# Design review: a nanobody against a host sigma70-binding protein

The target is a host sigma70-binding protein, and the sequence used here may be just one domain of it.

Target sequence: MPYNETIKEIISIASVLIKFGCEDILNNQELFVSFLNELGLKSPSGEEFTRAGFRQMMKRLPADQREELVEMFNQGHRDINHQMVMYTNSN

Starting nanobody (VHH): QVQLVETGGGLVQTGGSLRLSCKASGRIDDLFAVGWFRQAPGKERDFVAKIIWIVDSTTYADSVKGRFTISRDNASNMVYLLMNNLKPEDTAVYYCAANTKFTKTLSRPESYDYWGQGTQVTVSS

Structure prediction before any mutation:
Amino acid sequence: MPYNETIKEIISIASVLIKFGCEDILNNQELFVSFLNELGLKSPSGEEFTRAGFRQMMKRLPADQREELVEMFNQGHRDINHQMVMYTNSN
Amino acid sequence: QVQLVETGGGLVQTGGSLRLSCKASGRIDDLFAVGWFRQAPGKERDFVAKIIWIVDSTTYADSVKGRFTISRDNASNMVYLLMNNLKPEDTAVYYCAANTKFTKTLSRPESYDYWGQGTQVTVSS
């Protein structure tokens, strides 16, 4: 799956988790990565997500593109944008 | 706070079909995932299939892919396991399991907090 399509899926999944009150998954990067793999989503390379690979994906995403994609799915839902930024800042 | 009851088990010939049902009751608004597990005599509980409620995602063990289908009915709070092309190796007690929170991989029995009593499926030669 291309990088941009993978990002859209990740944002869509995050949006669903927020909608249904599952922020505990979003607030834990290891748990969120585990959840993506549980859903069968593959990284752009076709492999399962790793925490490090997921963080690199988030770091590559420009802030304006991230905000545009979040706006498309949740009409400016700031919690998703904040969570995506937090993923880029984790150790 | 969640009660699960399995029905639909029984005796069937090789190549036959059965549909198991799992009725969920109690505090079911918080359901996150429902899984089916099976346990043959002298063996551990093995993953069969799961469904994640909020994203309508289904996953199957390799041994049952293409033969078994998990589905749900939100109106009745039922989860079904349709088992086609049954084999003697499918003989086991089948358990329905549920959780209300994702903390670890859903193919493991330890990820589920609520369990039914089980229903016997026996596939004769």
């Amino acid at each position: 799956m291309p990088y941009n399509e993978t990002i859209k899926e990740i944002i869509s999944i995050a949006s669903v988790l927020i909608k249904f009150g599952c922020e505990d998954i979003l607030n834990n990067q290891e748990l969120f990565v585990s959840f993506l793999n549980e859903l069968g989503l593959k990284s752009p390379s076709g492999e399962e997500f790793t925490r490090a690979g997921f963080r690199q994906m988030m770091k590559r995403l420009p802030a304006d593109q991230r905000e545009e994609l979040v706006e498309m799915f949740n009409q400016g839902h700031r919690d998703i944008n904040h969570q995506m930024v937090m993923y880029t800042n984790s150790n | 706070q969640v009660q699960l009851v399995e029905t639909g088990g029984g005796l069937v010939q090789t190549g036959g079909s059965l549909r198991l049902s799992c009725k969920a009751s109690g505090r079911i608004d918080d359901l996150f995932a429902v899984g089916w597990f099976r346990q043959a005599p002298g063996k551990e509980r093995d993953f069969v299939a799961k469904i994640i409620w909020i994203v309508d995602s289904t996953t199957y063990a390799d041994s049952v892919k293409g033969r078994f289908t998990i589905s749900r009915d939100n109106a009745s709070n039922m989860v079904y396991l349709l088992m086609n092309n049954l084999k003697p190796e499918d003989t086991a007690v089948y358990y329905c399991a549920a959780n209300t929170k994702f903390t670890k991989t859903l193919s493991r029995p330890e990820s589920y907090d609520y369990w039914g009593q089980g229903t016997q499926v026996t596939v004769s030669s």

The site is mostly helical. Target residues Val16, Leu17, Phe20, Ile25, Leu31, Phe35 and Leu39 supply hydrophobic surface, along with Cys22 in a loop, while Asp24, Ser34 and Glu38 supply polar groups. The starting binder meets it with Phe32 from CDR1, Lys50, Ile54 and Val55 from CDR2, and Phe102 and Leu106 from CDR3. Numbering runs sequentially along each chain and follows no antibody scheme.

All structures and binding effects here are computed, not measured, and may be mistaken. Each candidate is built on the incumbent, the best design so far, and compared with it. Substitutions are always in the binder.

## CDR3 along the target helix

When threonine 103 to asparagine is introduced, the complex is predicted to be weaker. Thr103 only grazes target Leu31, and the candidate has no reliable pose to inspect. Asparagine is more polar and lacks threonine's beta branch, which may suit this spot beside a leucine less well. Threonine stays.

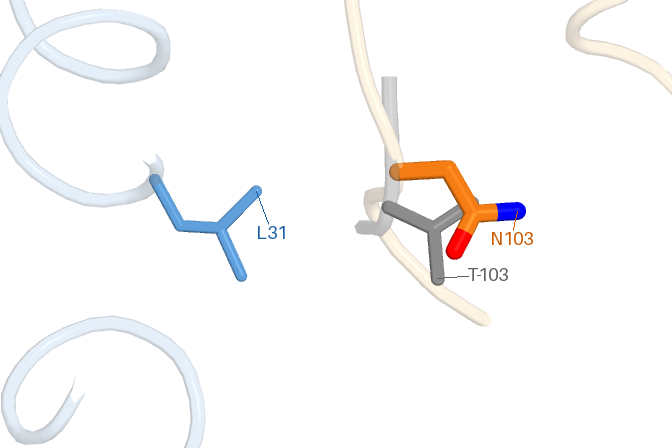
Threonine 103 to asparagine near target Leu31, with the old side chain in gray, the new one in orange and target residues in blue. The close-ups each come from a single predicted structure, whose polar contacts are dashed; some don't hold up in repeat predictions, and the text doesn't count them.

If phenylalanine 102 to isoleucine and threonine 105 to aspartate are made together, the binder is expected to bind far worse. Phe102 lies against target Ile25, Leu31, Ser34, Phe35 and Glu38, while Thr105 brushes Glu38. The candidate cannot be placed with confidence. Losing a broad ring and putting an acid near Glu38 are both plausible costs, but they cannot be separated, and both substitutions are dropped.

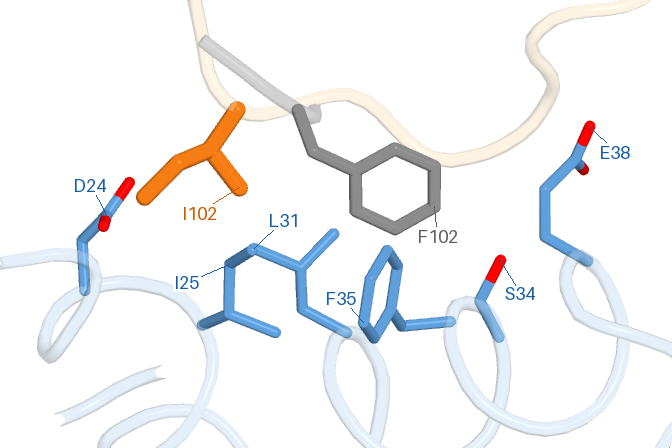
Phenylalanine 102 to isoleucine, laid onto the earlier design's pose, with target Ile25, Leu31, Ser34, Phe35 and Glu38.

Introduced into this binder, lysine 104 to proline has little effect on predicted binding. Lys104 has no consistent contact with the target, whereas the proline rests against target Leu31 and Ser34. The added contact brings no evident gain, so the incumbent keeps its lysine.

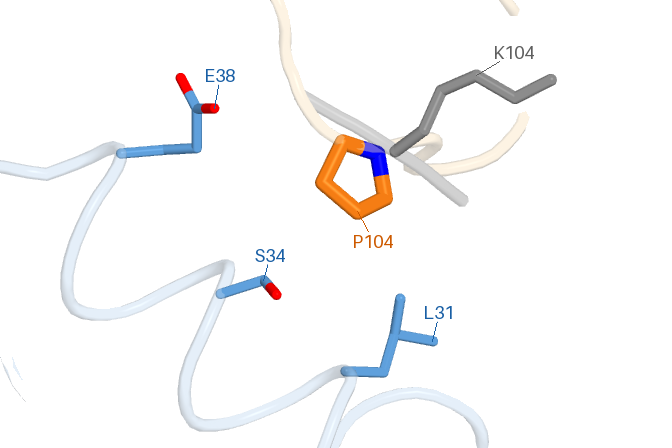
Lysine 104 to proline beside target Leu31, Ser34 and Glu38.

Threonine 105 to isoleucine pushes predicted binding downward. The threonine sits at the fringe of target Glu38, and with isoleucine the pose becomes uncertain. A bulkier hydrophobic branch may be awkward so close to a carboxylate. The substitution is not kept.

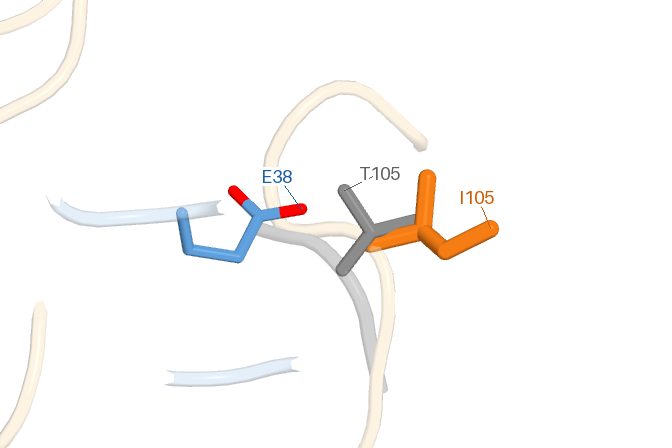
Threonine 105 to isoleucine beside target Glu38.

## The CDR1 contact and the middle of CDR3

When phenylalanine 32 to tryptophan is introduced, the modelled complex is much weaker. Phe32 nestles against target Cys22, Ile25 and Phe35, and no dependable pose emerges for its replacement. The larger indole probably does not fit the space that holds a phenyl ring. The incumbent stands.

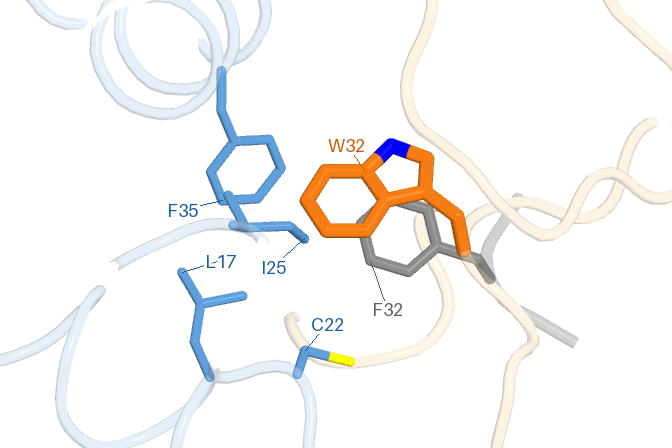
Phenylalanine 32 to tryptophan among target Leu17, Cys22, Ile25 and Phe35.

If threonine 105 is changed to proline, the binder is predicted to bind better. The proline lightly touches target Ser34 as well as Glu38, while binder Ile54 loses contact with target Val16. These small shifts hardly explain the gain. Proline restricts the backbone and may hold CDR3 in a useful shape, which isoleucine would not do. This candidate becomes the incumbent.

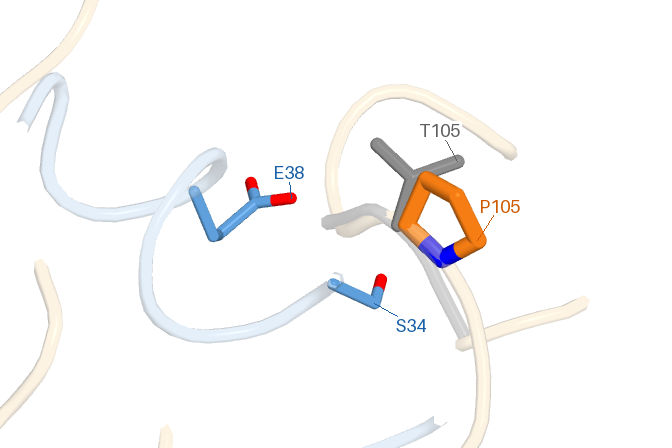
Threonine 105 to proline beside target Ser34 and Glu38.

Together, threonine 103 to valine and proline 105 to threonine greatly impair predicted binding. Val103 skims target Leu31 just as threonine does, and the restored Thr105 forms a hydrogen bond to target Glu38. The contacts therefore do not account for the drop. Removing the proline may contribute, though this pair does not isolate it. Neither change is kept.

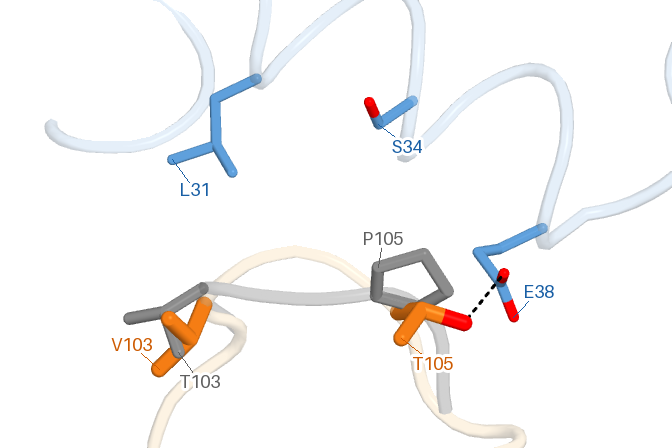
Proline 105 to threonine and threonine 103 to valine, with target Leu31, Ser34 and Glu38.

Proline 105 to threonine, paired with serine 107 to threonine, moves predicted binding downward. Thr105 again hydrogen bonds to target Glu38. Thr107 just reaches that glutamate, where serine has no steady contact, and binder Ile54 regains target Val16. Both candidates that remove the proline fall behind despite a new hydrogen bond, which is consistent with loop shape mattering more here. Pro105 and Ser107 stay.

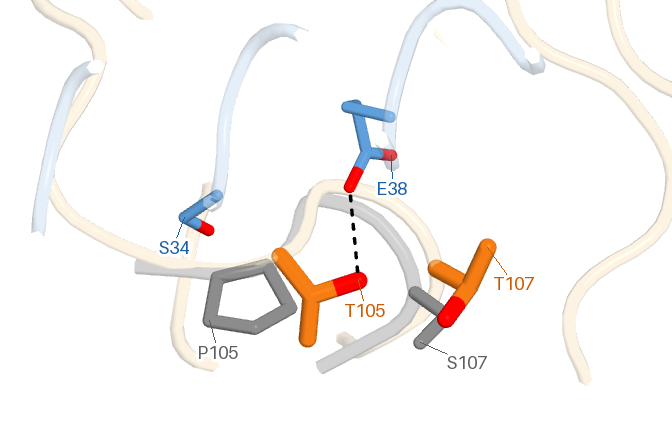
Proline 105 to threonine and serine 107 to threonine, with target Ser34 and Glu38.

## CDR1 and CDR2 against the target

With phenylalanine 32 changed to isoleucine, the predicted complex is far weaker. The ring's contacts with target Cys22, Ile25 and Phe35 disappear, and the isoleucine finds no lasting partner. Binder Ile52 gains contact with target Glu38, without making up the loss. Hydrophobicity alone seems insufficient at position 32, which probably needs the reach and flat shape of the ring. Phe32 is retained.

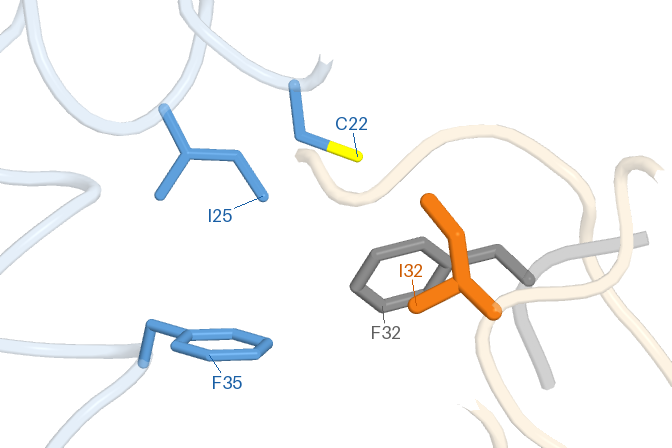
Phenylalanine 32 to isoleucine, with target Cys22, Ile25 and Phe35.

If phenylalanine 32 to tyrosine and isoleucine 54 to glutamine are both made, the binder is expected to bind much worse. In the incumbent, Phe32 covers target Cys22, Ile25 and Phe35, and Ile54 leans on target Phe20. The candidate yields no trustworthy pose. Each substitution brings a polar group to a nonpolar contact, so either or both could be responsible. The pair is set aside.

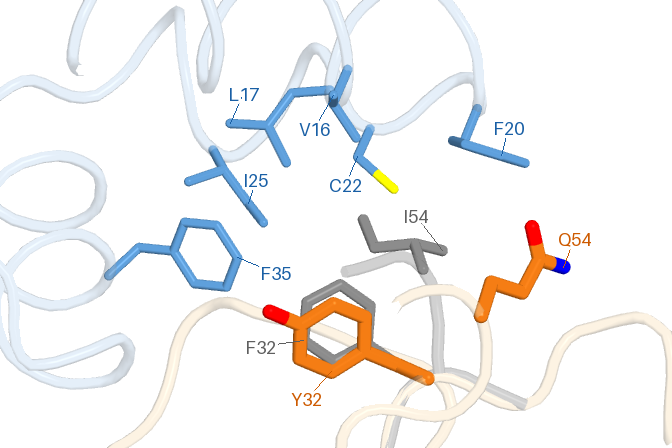
Phenylalanine 32 to tyrosine and isoleucine 54 to glutamine, laid onto the earlier design's pose, with target Val16, Phe20, Cys22, Ile25 and Phe35.

On its own, isoleucine 54 to tyrosine impairs predicted binding. The tyrosine keeps the contact with target Phe20 and extends to Cys22, so lost contact is not the explanation. A compact, wholly nonpolar side chain may simply suit this patch better. Ile54 stays.

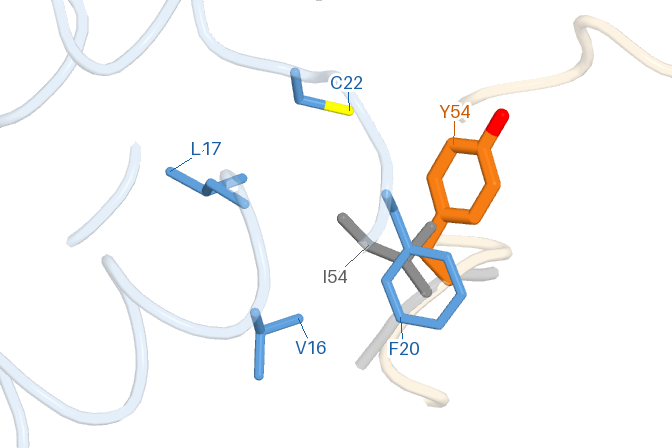
Isoleucine 54 to tyrosine, with target Val16, Leu17, Phe20 and Cys22.

Lysine 50 to tyrosine sends predicted binding sharply downward. Lys50 forms a salt bridge with target Glu38 and a hydrogen bond to its backbone. Tyrosine hydrogen bonds to both the backbone and the side chain, but it has no charge to pair with the carboxylate. The likely lesson is that a neutral hydrogen bond cannot replace this ion pair. The incumbent is unchanged.

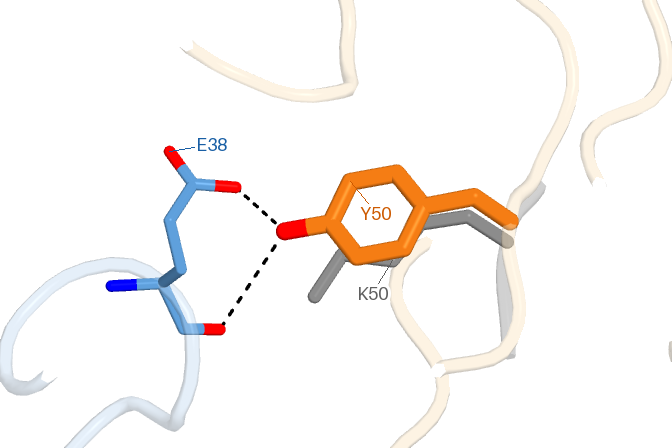
Lysine 50 to tyrosine facing target Glu38.

## Around target Ser34 and Glu38

When phenylalanine 102 to methionine and leucine 106 to asparagine are introduced, the computed complex is far weaker. In the incumbent, Phe102 spans the target surface from Ile25 to Glu38, and Leu106 rests on Glu38 while hydrogen bonding to it through the binder backbone. The candidate's pose is too uncertain to read. A flexible chain replaces a ring and an amide replaces a hydrophobic group, with no way to divide the cost. Both are discarded.

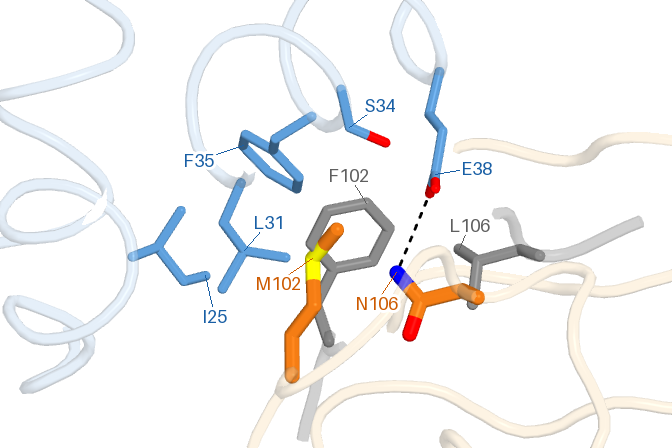
Phenylalanine 102 to methionine and leucine 106 to asparagine, with target Ile25, Leu31, Ser34, Phe35 and Glu38.

If phenylalanine 102 is changed to tyrosine, the binder is predicted to bind better. The ring keeps its contacts with target Ile25, Leu31, Ser34, Phe35 and Glu38. It also gains hydrogen bonds to the backbone and side chain of Ser34 and to Glu38. Tyrosine appears to suit this mixed surface because it preserves the aromatic packing and offers a hydroxyl where polar partners are available. This candidate is the new incumbent.

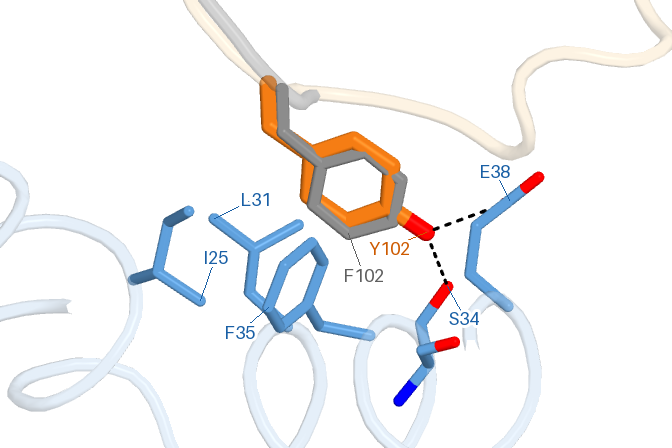
Phenylalanine 102 to tyrosine among target Ile25, Leu31, Ser34, Phe35 and Glu38.

Introduced together, lysine 50 to arginine and tryptophan 53 to leucine improve predicted binding. Arg50 repeats what lysine does at target Glu38, including the salt bridge, the backbone hydrogen bond and the packing. Neither residue at position 53 has a steady target contact, and binder Tyr102 loses its hydrogen bond to Glu38. The contacts do not explain the gain, and neither substitution can take the credit alone. Both are carried forward.

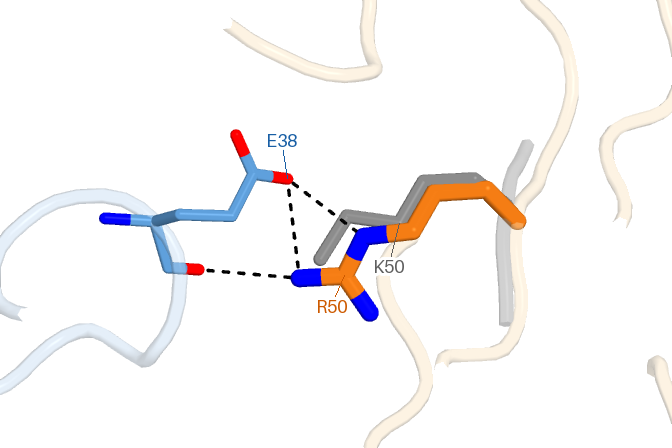
Lysine 50 to arginine facing target Glu38.

## The flanks of the CDR2 and CDR3 contacts

Isoleucine 52 to serine, combined with serine 57 to arginine, drives predicted binding far downward. Ile52 makes glancing contact with target Phe35, Glu38 and Leu39, and Ser57 just meets Leu39. No reliable pose is found for the candidate. Removing hydrophobic bulk at one position or adding a long charged chain at the other could disturb this edge of the interface. Neither is adopted.

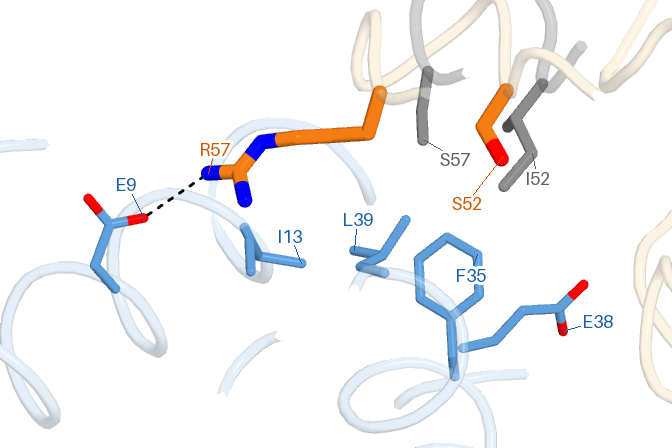
Serine 57 to arginine and isoleucine 52 to serine, with target Glu9, Ile13, Phe35, Glu38 and Leu39.

When leucine 106 to tyrosine is introduced, the complex is predicted to be much weaker. Tyr106 keeps both the backbone hydrogen bond to target Glu38 and the packing against it, so the contacts leave the loss unexplained. A large ring may be hard to accommodate beside the other binder residues gathered around that glutamate. Leu106 stays.

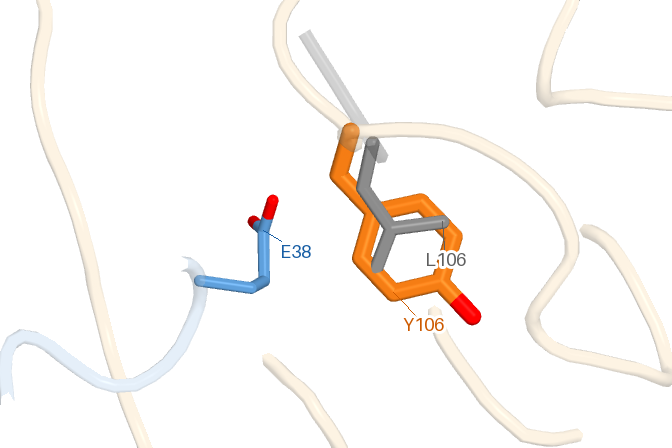
Leucine 106 to tyrosine beside target Glu38.

If phenylalanine 32 to leucine and leucine 106 to phenylalanine are made, the binder is expected to bind worse. Leu32 loses target Ile25 and Phe35 and only brushes Cys22. Phe106 keeps the interactions with target Glu38 and reaches Phe35, while binder Ile54 regains target Val16. Binder Arg50, however, stops packing against Glu38, and Tyr102 loses its hydrogen bond to the Ser34 backbone. The thinner contact at position 32 echoes the isoleucine result, but the two effects cannot be separated. The incumbent holds.

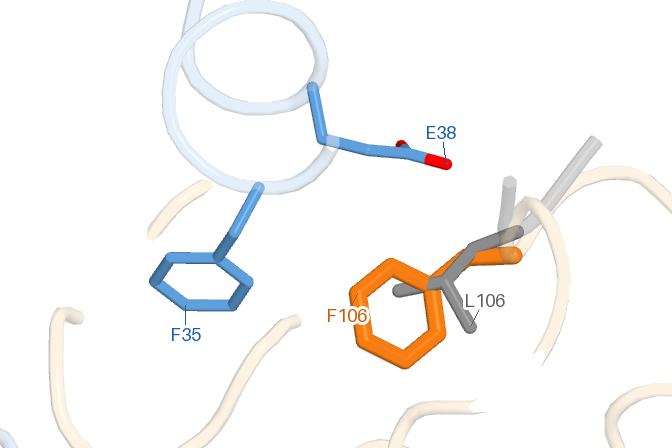
Leucine 106 to phenylalanine, with target Phe35 and Glu38.

Introduced alone, threonine 103 to valine leaves predicted binding about the same. Both side chains make only light contact with target Leu31. They share a small, beta-branched shape that asparagine lacks, so shape may matter more here than the hydroxyl. Valine is tolerated in this background, but the incumbent keeps threonine.

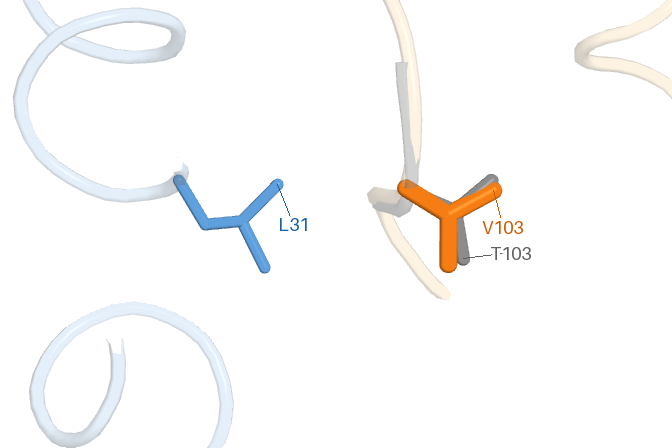
Threonine 103 to valine near target Leu31.

## What the target wants from a binder

The best design carries lysine 50 to arginine, tryptophan 53 to leucine, phenylalanine 102 to tyrosine and threonine 105 to proline. It is predicted to bind far better than the starting nanobody, and its interface is modelled with confidence.

Final sequence: QVQLVETGGGLVQTGGSLRLSCKASGRIDDLFAVGWFRQAPGKERDFVARIILIVDSTTYADSVKGRFTISRDNASNMVYLLMNNLKPEDTAVYYCAANTKYTKPLSRPESYDYWGQGTQVTVSS

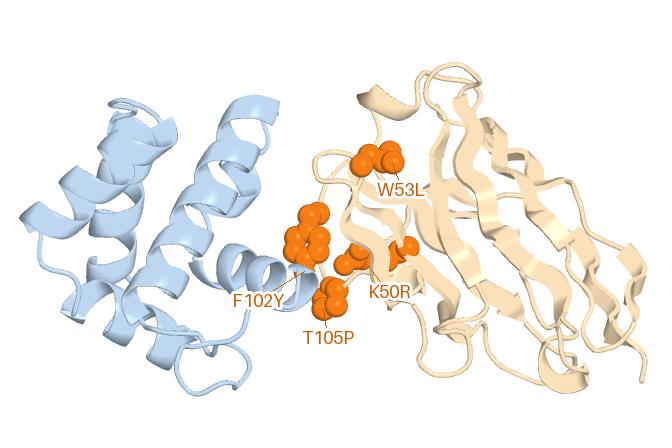
The whole final complex, with the target in pale blue, the binder in pale orange and the side chains that differ from the start as orange spheres.

The predictions favor two aromatic anchors on the binder. Position 32 does best with phenylalanine against target Cys22, Ile25 and Phe35. Position 102 does best with tyrosine, which covers target Ile25, Leu31 and Phe35 and hydrogen bonds to Ser34. Target Glu38 is the polar center of the site, best met by a positive charge at binder position 50 and by Leu106, which contributes packing and a backbone hydrogen bond. The final design has Arg50, although its advantage over lysine is never isolated from Leu53.

Around that core, the predictions favor isoleucine at binder position 54 against target Phe20, proline at 105 and a small beta-branched residue at 103. They argue against tryptophan or isoleucine at 32, tyrosine at 50, 54 or 106, asparagine at 103 and isoleucine at 105. Removing the ring at 102 or changing 52 and 57 also looks risky, though that evidence comes only from paired substitutions. An extra contact is not enough reason to keep a change, since several candidates gain one with no improvement in predicted binding.